# A minibinder against a Bacteroidota ParB/Sulfiredoxin domain-containing protein

The surface that the binder covers on this ParB/Sulfiredoxin domain-containing protein from Bacteroidota is built largely from loops. One loop offers a tyrosine, a proline and a run of small and aliphatic side chains. Another brings a tryptophan and an aspartate to a region where strands and helices add histidines and charged groups.

Target sequence, which may be one domain of the protein: MKTITKKAIKTFLATNYLQFKPTHQKLSLPIINRIYKKMANGIKFDNIKTCDHLIIDGHHRYVSSLIAKVEIKNSKYPKTIATIEHEWQTVVFTETEWDTEYKIQQFNKIDAKLNNMTIERIIEIIK

Starting binder, 65 residues: GLEAAFDAIMANPRRSSKRTHMDLIFRLEREVRRLIRRYGPRNRRARRLLRQLLHLEEVKQNVFH

Backbone model:
């Protein structure tokens, strides 16, 4: 599975219609890639949370789903007075890993159980 | 109170559930709105809690995907 570059993501966002706009300006490229690879191999993820055209929760899942060409459902959720609409063009896709090794392993265990896969298979998927 | 709950989560954000983060976010907003309504938008506690709310939103997004 090919790793998605920062440039590829920014080109995709600049050339495609996106139903939802972000409310955060920084996302982790390693996380996007892990979720993308999982989605491309049929692993299901929870609905994103939205208020009107804004993503309240699930930015990484949304971006990964668009690139993987996999549907992600949304559930309505309230915004707060701290919710700020941003443009996708202003989002920074950092190379920084935000998940600890422990957290990555915990996510892999959950995905393996929910999708009736071995942990070894999940680890190979996200390589 | 709210400040203590914020401090507890920020000491180790990964130990708290996503639901716990979201619950505190809404508790903070409710109190910020109450203070602004009663004392105006320049109220010191309202401004501090709003900064805590903004920080908690960012931390939650970084921890949970």
């Amino acid at each position: 599975m090919k790793t998605i570059t920062k440039k590829a993501i920014k080109t995709f966002l600049a050339t495609n219609y996106l139903q939802f706009k972000p409310t955060h300006q920084k996302l982790s490229l390693p996380i996007i890639n892990r979720i993308y690879k999982k989605m491309a191999n049929g692993i299901k993820f929870d609905n994103i949370k939205t208020c009107d055209h804004l993503i309240i929760d699930g930015h990484h899942r949304y971006v990964s789903s668009l690139i993987a060409k996999v549907e992600i459902k949304n559930s309505k959720y309230p915004k707060t007075i701290a919710t700020i609409e941003h443009e996708w063009q202003t989002v920074v896709f950092t190379e920084t890993e935000w998940d600890t090794e422990y957290k990555i392993q915990q996510f892999n265990k959950i995905d393996a159980k929910l999708n009736n896969m071995t942990i070894e298979r999940i680890i190979e998927i996200i390589k | 109170g709210l400040e203590a709950a914020f401090d507890a989560i920020m000491a180790n954000p990964r130990r708290s559930s996503k639901r716990t983060h979201m619950d505190l976010i809404f508790r903070l907003e409710r109190e910020v709105r109450r203070l602004i309504r009663r004392y105006g938008p320049r109220n010191r506690r309202a401004r501090r809690l709003l900064r805590q709310l903004l920080h908690l939103e960012e931390v939650k997004q970084n921890v949970f995907h």

The binder's second helix lies along the target loop from Tyr77 to Ile81. Its third helix runs from target Ala82 toward target His24 and Trp98, and its last residue reaches target Ile31 and Asp99. The structures and binding effects described here, however plausible, are all predictions and have not been measured.

Each variant is made from the working design, the best one up to that point, and compared with it. All mutations are in the binder, and target residues are always labelled as such.

## 1. Met22Asp

Met22Asp is expected to raise affinity for the target. Methionine in the second helix rests against target Tyr77, whereas aspartate hydrogen-bonds to it. A carboxylate suits the tyrosine hydroxyl, which may outweigh the loss of a salt bridge between Lys60 and target Asp57. The mutation enters the working design.

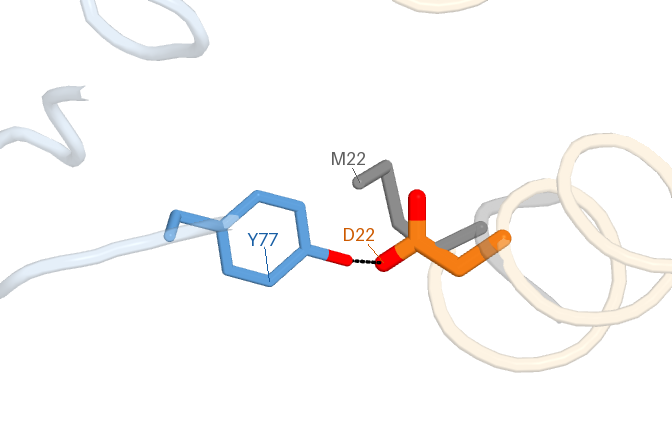
Met22Asp beside target Tyr77, with the old side chain in gray, the new one in orange and target residues in blue. Dashes in these pictures mark polar contacts in a single prediction; the text counts only contacts that most of the models share.

## 2. Asp22Tyr + Val63Asp

Asp22Tyr + Val63Asp on this target: a severe predicted impairment. Tyrosine trades the hydrogen bond to target Tyr77 for packing, and Asp63 in the third helix adds a salt bridge to target Lys103. Elsewhere, Glu57 loses target Thr80 and Asn62 loses target Trp98, suggesting that the third helix shifts. This pair alone cannot show which mutation is responsible, and neither is kept.

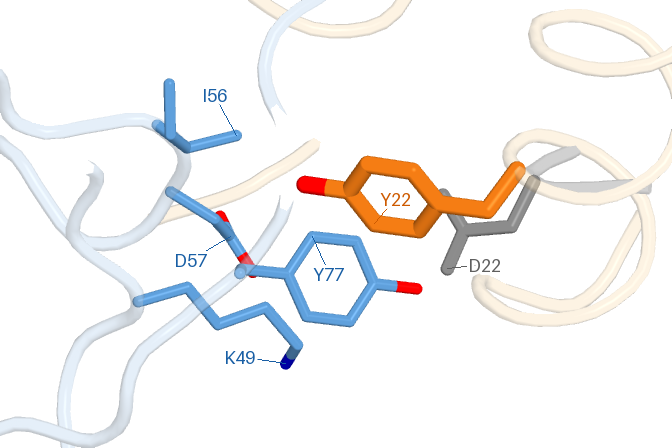
Asp22Tyr with target Lys49, Ile56, Asp57 and Tyr77.

## 3. Ile25Leu

With Ile25Leu, predicted binding comes out far weaker than for the working design. Isoleucine in the second helix only grazes target Thr80, and leucine has no consistent partner, so direct contacts explain little. The different branching may disturb how the helices sit, since Leu50 leaves target Ala82 and Glu57 loses its bond to target Thr80.

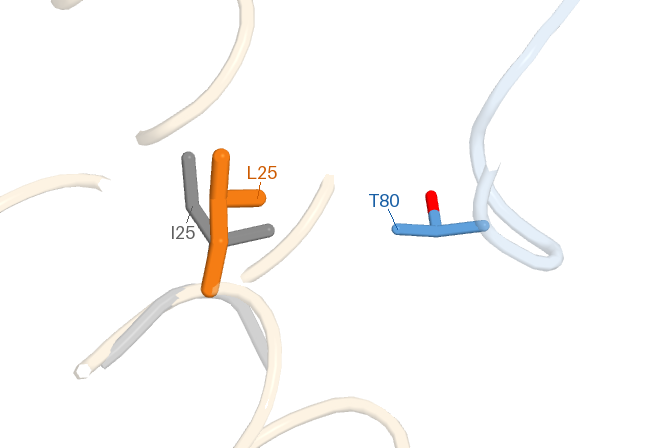
Ile25Leu near target Thr80.

## 4. His65Leu

The computed outcome of His65Leu is a large loss of binding. The terminal histidine nestles against target Ile31, His60 and Phe107 and hydrogen-bonds to target Asp99, while its backbone bonds to target Arg61. The leucine variant cannot be placed reliably on the target. This partly polar site probably needs more than hydrophobic bulk.

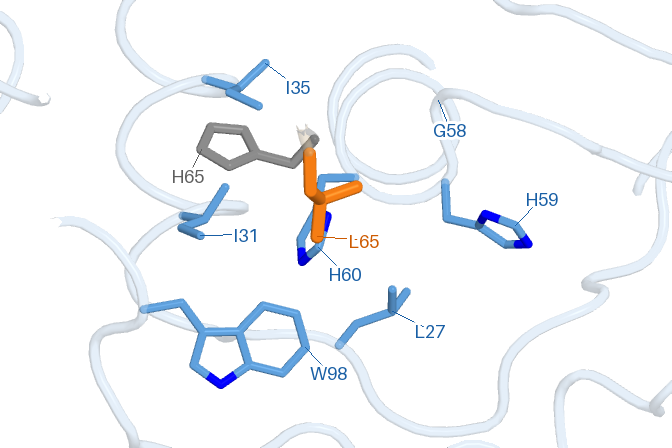
His65Leu laid onto the working design's pose, among target Ile31, Ile35, His59, His60 and Trp98.

## 5. Leu53His

In this model, Leu53His appears to leave the binder much worse at binding. Leucine in the third helix covers target Ala82. Histidine keeps that contact and also reaches target Thr80, but the bond from Asp22 to target Tyr77 disappears. A polar ring may be a poor match for the alanine's methyl group.

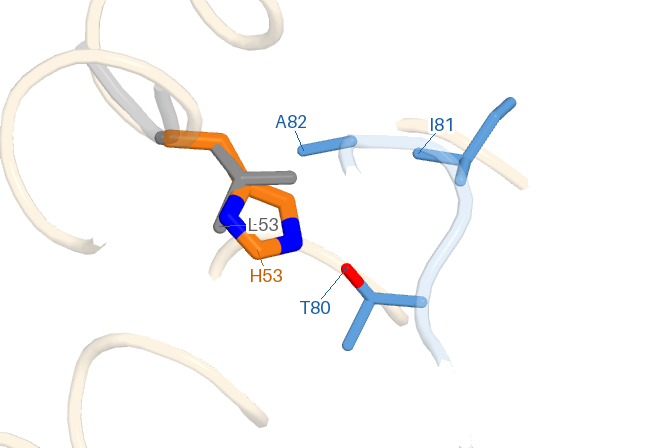
Leu53His against target Thr80, Ile81 and Ala82.

## 6. Glu58Tyr + Val63Glu

As a result of Glu58Tyr + Val63Glu, predicted affinity falls. In the third helix, position 58 exchanges a hydrogen bond to target His24 for packing against target Trp98, and Glu63 gains a salt bridge to target Lys103. Meanwhile Arg14 loses its hold on target Trp98 and Thr100. The new contacts apparently do not repay those lost.

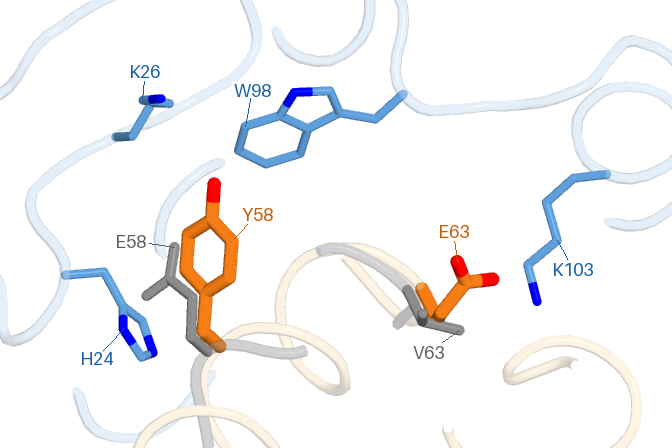
Glu58Tyr + Val63Glu with target His24, Lys26, Trp98 and Lys103.

## 7. Glu58Tyr

Glu58Tyr alone is expected to lower affinity. The ring lies against target Lys26 and Trp98, but the bond to target His24 is again missing, and His65 no longer packs against target Asp99. Tyrosine may be too bulky here, and could account for the previous variant's decline by itself.

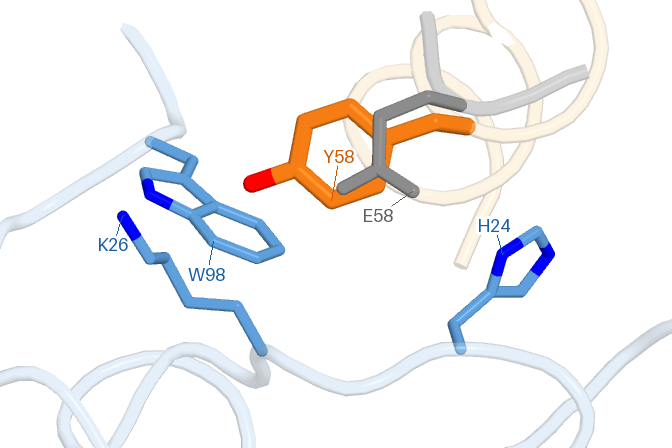
Glu58Tyr among target His24, Lys26 and Trp98.

## 8. Phe64Gln

The prediction for Phe64Gln: a probable impairment, and a large one. Phenylalanine in the binder's tail hardly meets target Lys103, while glutamine hydrogen-bonds to target Asp57 and, through its backbone, to target His60. His65 picks up target Ile35 and His59, and Asn62 leaves target Trp98. The tail seems to rearrange, so phenylalanine may serve to hold a more favorable conformation.

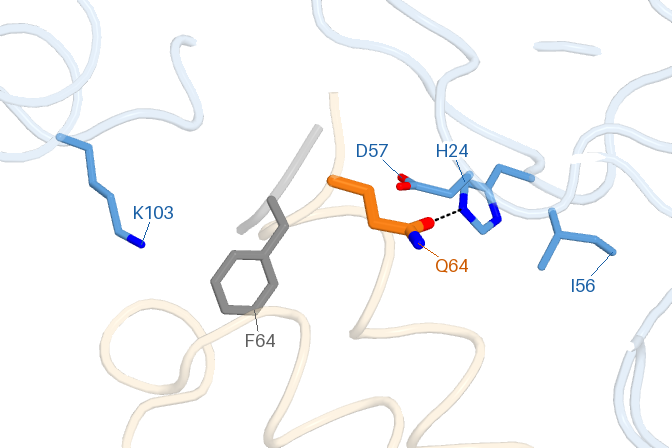
Phe64Gln with target His24, Ile56, Asp57 and Lys103.

## 9. His65Asp

With His65Asp, modelled binding comes out far weaker, and no dependable binding geometry emerges. Aspartate lacks the ring that meets target Ile31 and His60, and it would bring negative charge close to target Asp99. Together with the leucine result, this suggests that the site rewards histidine's combination of shape and hydrogen bonding.

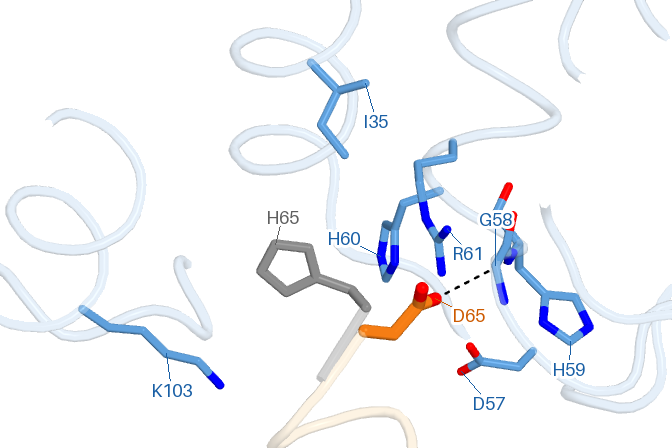
His65Asp with target Ile35, Asp57, His59, His60, Arg61 and Lys103.

## 10. Phe26Val + Glu29Trp

The predicted outcome of Phe26Val + Glu29Trp is a heavy loss of binding. In the working design's second helix, Phe26 covers target Tyr77 and Pro78, and Glu29 hydrogen-bonds to the backbone of target Ile81. The variant's placement is uncertain. Valine may leave a gap and tryptophan may crowd the loop, but their effects cannot be separated.

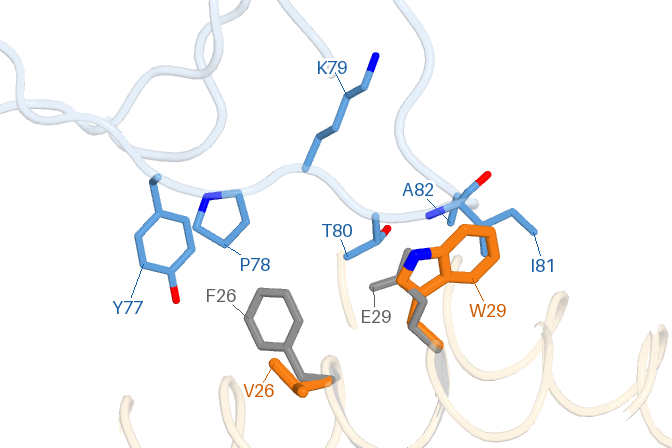
Phe26Val + Glu29Trp laid onto the working design's pose, along target Tyr77 through Ala82.

## 11. Asp22Gly + Leu50Asp

In this model, Asp22Gly + Leu50Asp appears to make a much poorer binder, with no trustworthy position on the target. Glycine removes the side chain that bonds to target Tyr77 and tends to destabilize helices. Aspartate puts a charge where Leu50, in the third helix, touches nonpolar target Ala82. Either could be damaging.

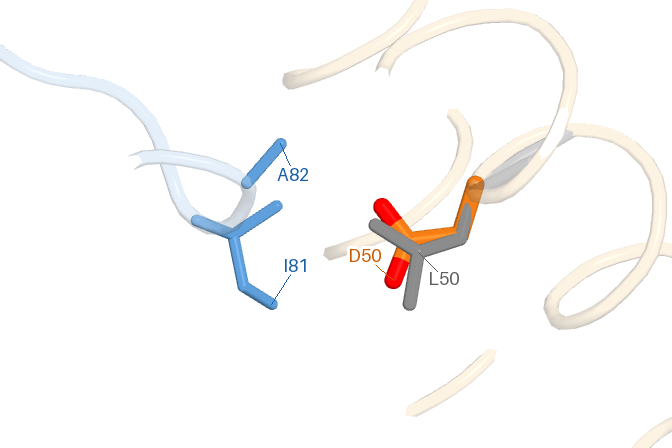
Leu50Asp laid onto the working design's pose, beside target Ile81 and Ala82.

## 12. Asn62Glu

As a result of Asn62Glu, the binder gains predicted affinity. Both side chains lean on target Trp98 from late in the third helix, and Val63 loses a backbone bond to target Lys103, so the immediate contact changes do not explain the gain. Charge may, since later models of this design pair Glu62 with target Lys26. Glu62 joins Asp22 in the working design.

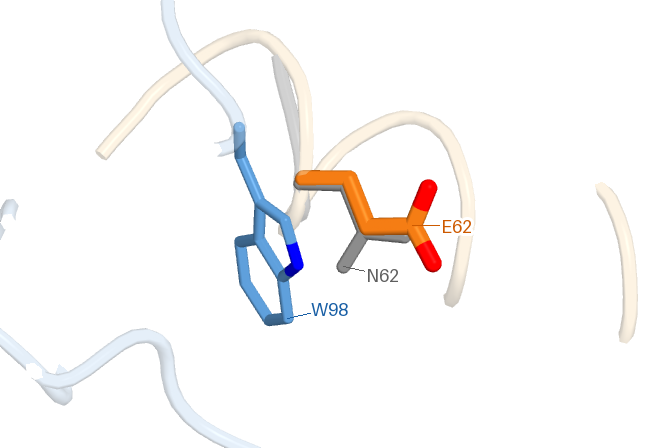
Asn62Glu against target Trp98.

## 13. Glu58Thr

Glu58Thr is expected to leave affinity essentially intact. Threonine only brushes target His24, where glutamate makes a hydrogen bond. That bond therefore looks dispensable, which points to bulk as the likelier problem with tyrosine here. The working design keeps Glu58.

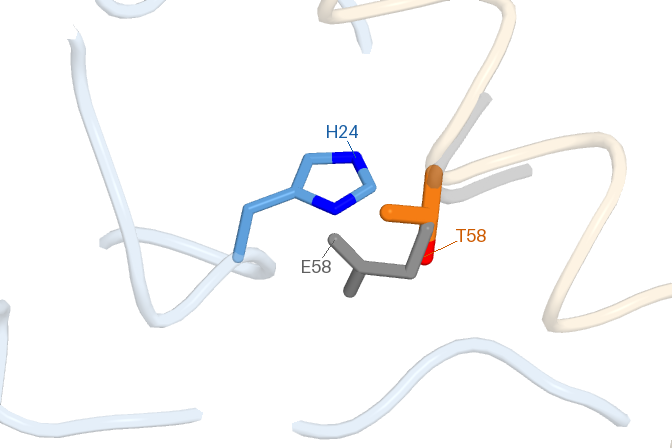
Glu58Thr near target His24.

## 14. Glu29Asp + Gln61His

Glu29Asp + Gln61His on the modelled target: a probable improvement. The shorter Asp29 gives up packing against target Ile81 but keeps the bond to its backbone. In the third helix, His61 preserves glutamine's contacts with target His24, Trp98 and the target Lys26 backbone, and adds target His59. A flat, polar ring plausibly suits these aromatic surroundings, though neither mutation is tested alone. Both are carried forward.

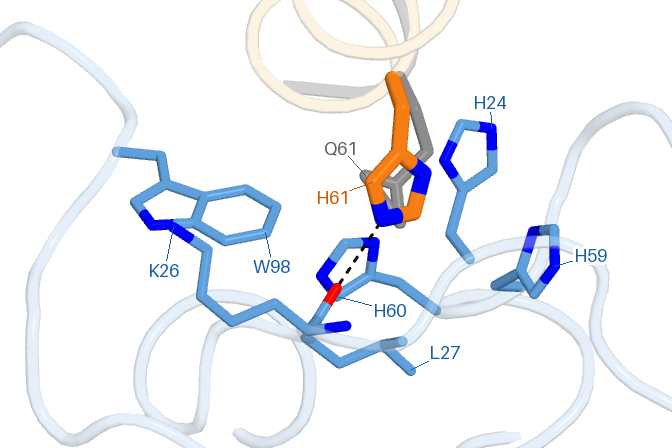
Gln61His among target His24, Lys26, Leu27, His59, His60 and Trp98.

## 15. Phe26Glu + His61Arg

With Phe26Glu + His61Arg, computed binding comes out weaker than for the working design. Glutamate abandons phenylalanine's packing against target Tyr77, Pro78 and Thr80, and nearby Asp22 loses its hydrogen bond. Arginine retains only target His24 among histidine's partners. Both mutations remove a well-seated ring, so both may contribute.

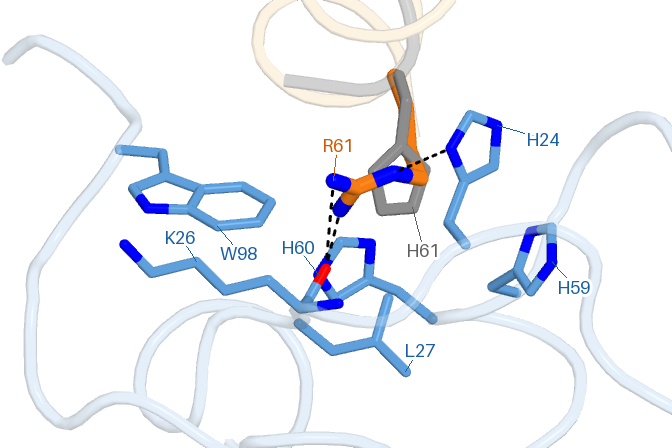
His61Arg with target His24, Lys26, Leu27, His59, His60 and Trp98.

## 16. Asp22Tyr

The expected outcome of Asp22Tyr is no real change in binding. Packing replaces the hydrogen bond to target Tyr77, and Lys60 regains its salt bridge to target Asp57, perhaps in compensation. This casts suspicion on Val63Asp, or the combination, in variant 2, although the working design has changed since then. Asp22 stays.

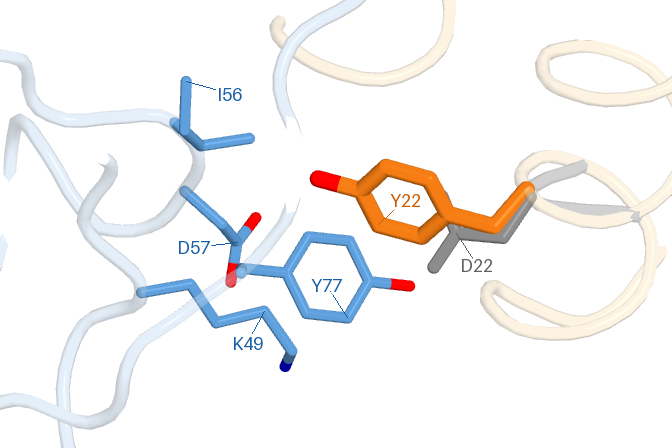
Asp22Tyr beside target Tyr77, with target Lys49, Ile56 and Asp57.

## 17. Glu57Leu

In this model, Glu57Leu appears to leave the binder no better or worse. This third-helix position gives up a hydrogen bond to target Thr80 and gains nonpolar contact with target Ala82. The exchange seems roughly even, and Glu57 is retained.

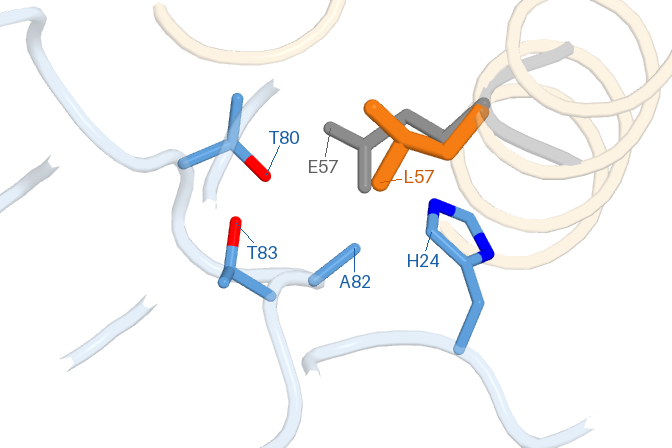
Glu57Leu with target His24, Thr80, Ala82 and Thr83.

## 18. Arg14Glu + Ile25Val

As a result of Arg14Glu + Ile25Val, predicted affinity is neither gained nor lost. Arg14, in a binder loop, bonds to the backbone of target Trp98 and rests on target Thr100, while glutamate merely skims the latter. Valine, like isoleucine, scarcely reaches target Thr80. It also shares the beta branching that leucine lacks, which may explain why it is tolerated. Neither mutation is adopted.

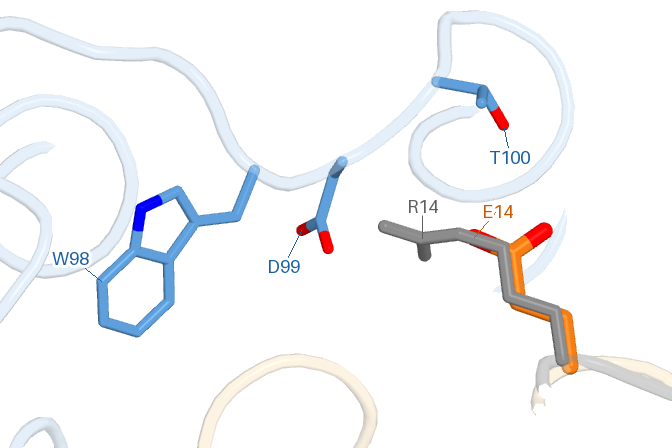
Arg14Glu near target Trp98, Asp99 and Thr100.

## 19. Arg33Val + Glu62Val

Arg33Val + Glu62Val is expected to leave affinity about where it is. Val33 in the second helix still touches target Ile81, and Val62 still touches target Trp98, though without glutamate's salt bridge to target Lys26. Packing may be enough at both positions, or one mutation may offset the other. The working design is unchanged.

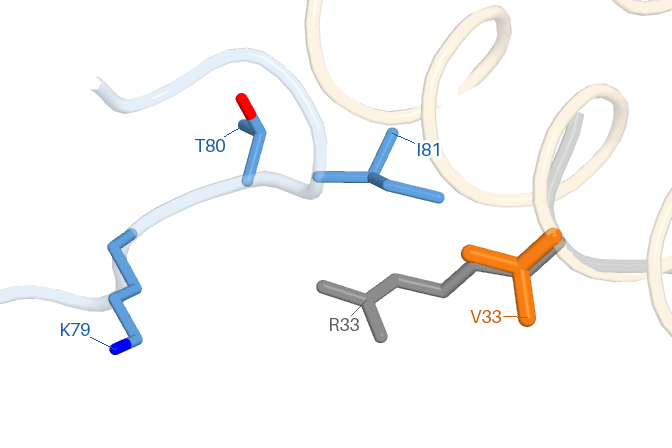
Arg33Val beside target Lys79, Thr80 and Ile81.

## The best design

The best design is variant 14, which carries Met22Asp + Glu29Asp + Gln61His + Asn62Glu and is predicted to bind far better than the starting sequence. Its interface is modelled with confidence.

Final sequence: GLEAAFDAIMANPRRSSKRTHDDLIFRLDREVRRLIRRYGPRNRRARRLLRQLLHLEEVKHEVFH

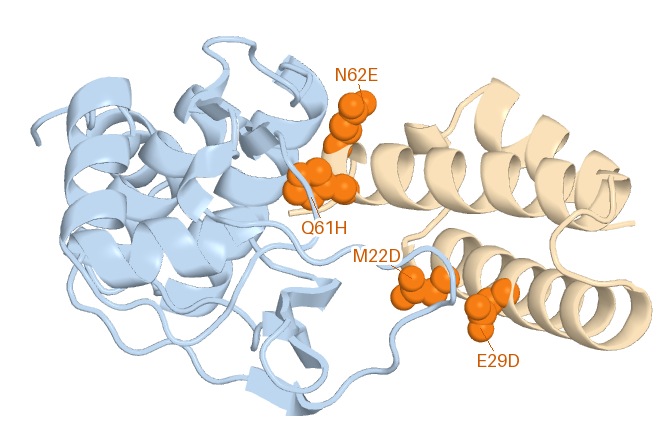
The whole final complex, with the target in pale blue, the binder in pale orange and the side chains that differ from the start as orange spheres.

## What this target wants from a binder

Along the target loop from Tyr77 to Ala82, the predictions favor nonpolar cover with a few well-placed hydrogen bonds. Binder Phe26 covers target Tyr77 and Pro78, Val32 and Arg33 meet target Ile81, and leucines at 50, 53 and 54 surround target Ala82. Position 29 suits an acid that can bond to the loop's backbone. Position 22 prefers aspartate to methionine, with tyrosine comparable in the final background.

Around target His24, His59, His60 and Trp98, the predictions favor rings that both pack and hydrogen-bond: histidine at binder position 61 and, most clearly, at 65. Position 62 does better with glutamate than asparagine, though its salt bridge may not be essential. Phe64 and a beta-branched residue at 25 are worth keeping despite their slight contact with the target.

Binder positions 14, 33 and 57 appear to allow some variation, and 58 accepts threonine. The predictions disfavor leucine or aspartate at 65, glutamine at 64, leucine at 25, histidine at 53 and tyrosine at 58. On the weaker evidence of paired mutations, they also argue against removing Phe26, placing a bulky ring at 29 or arginine at 61, and introducing an acid at 50 or 63, even where it forms a new salt bridge.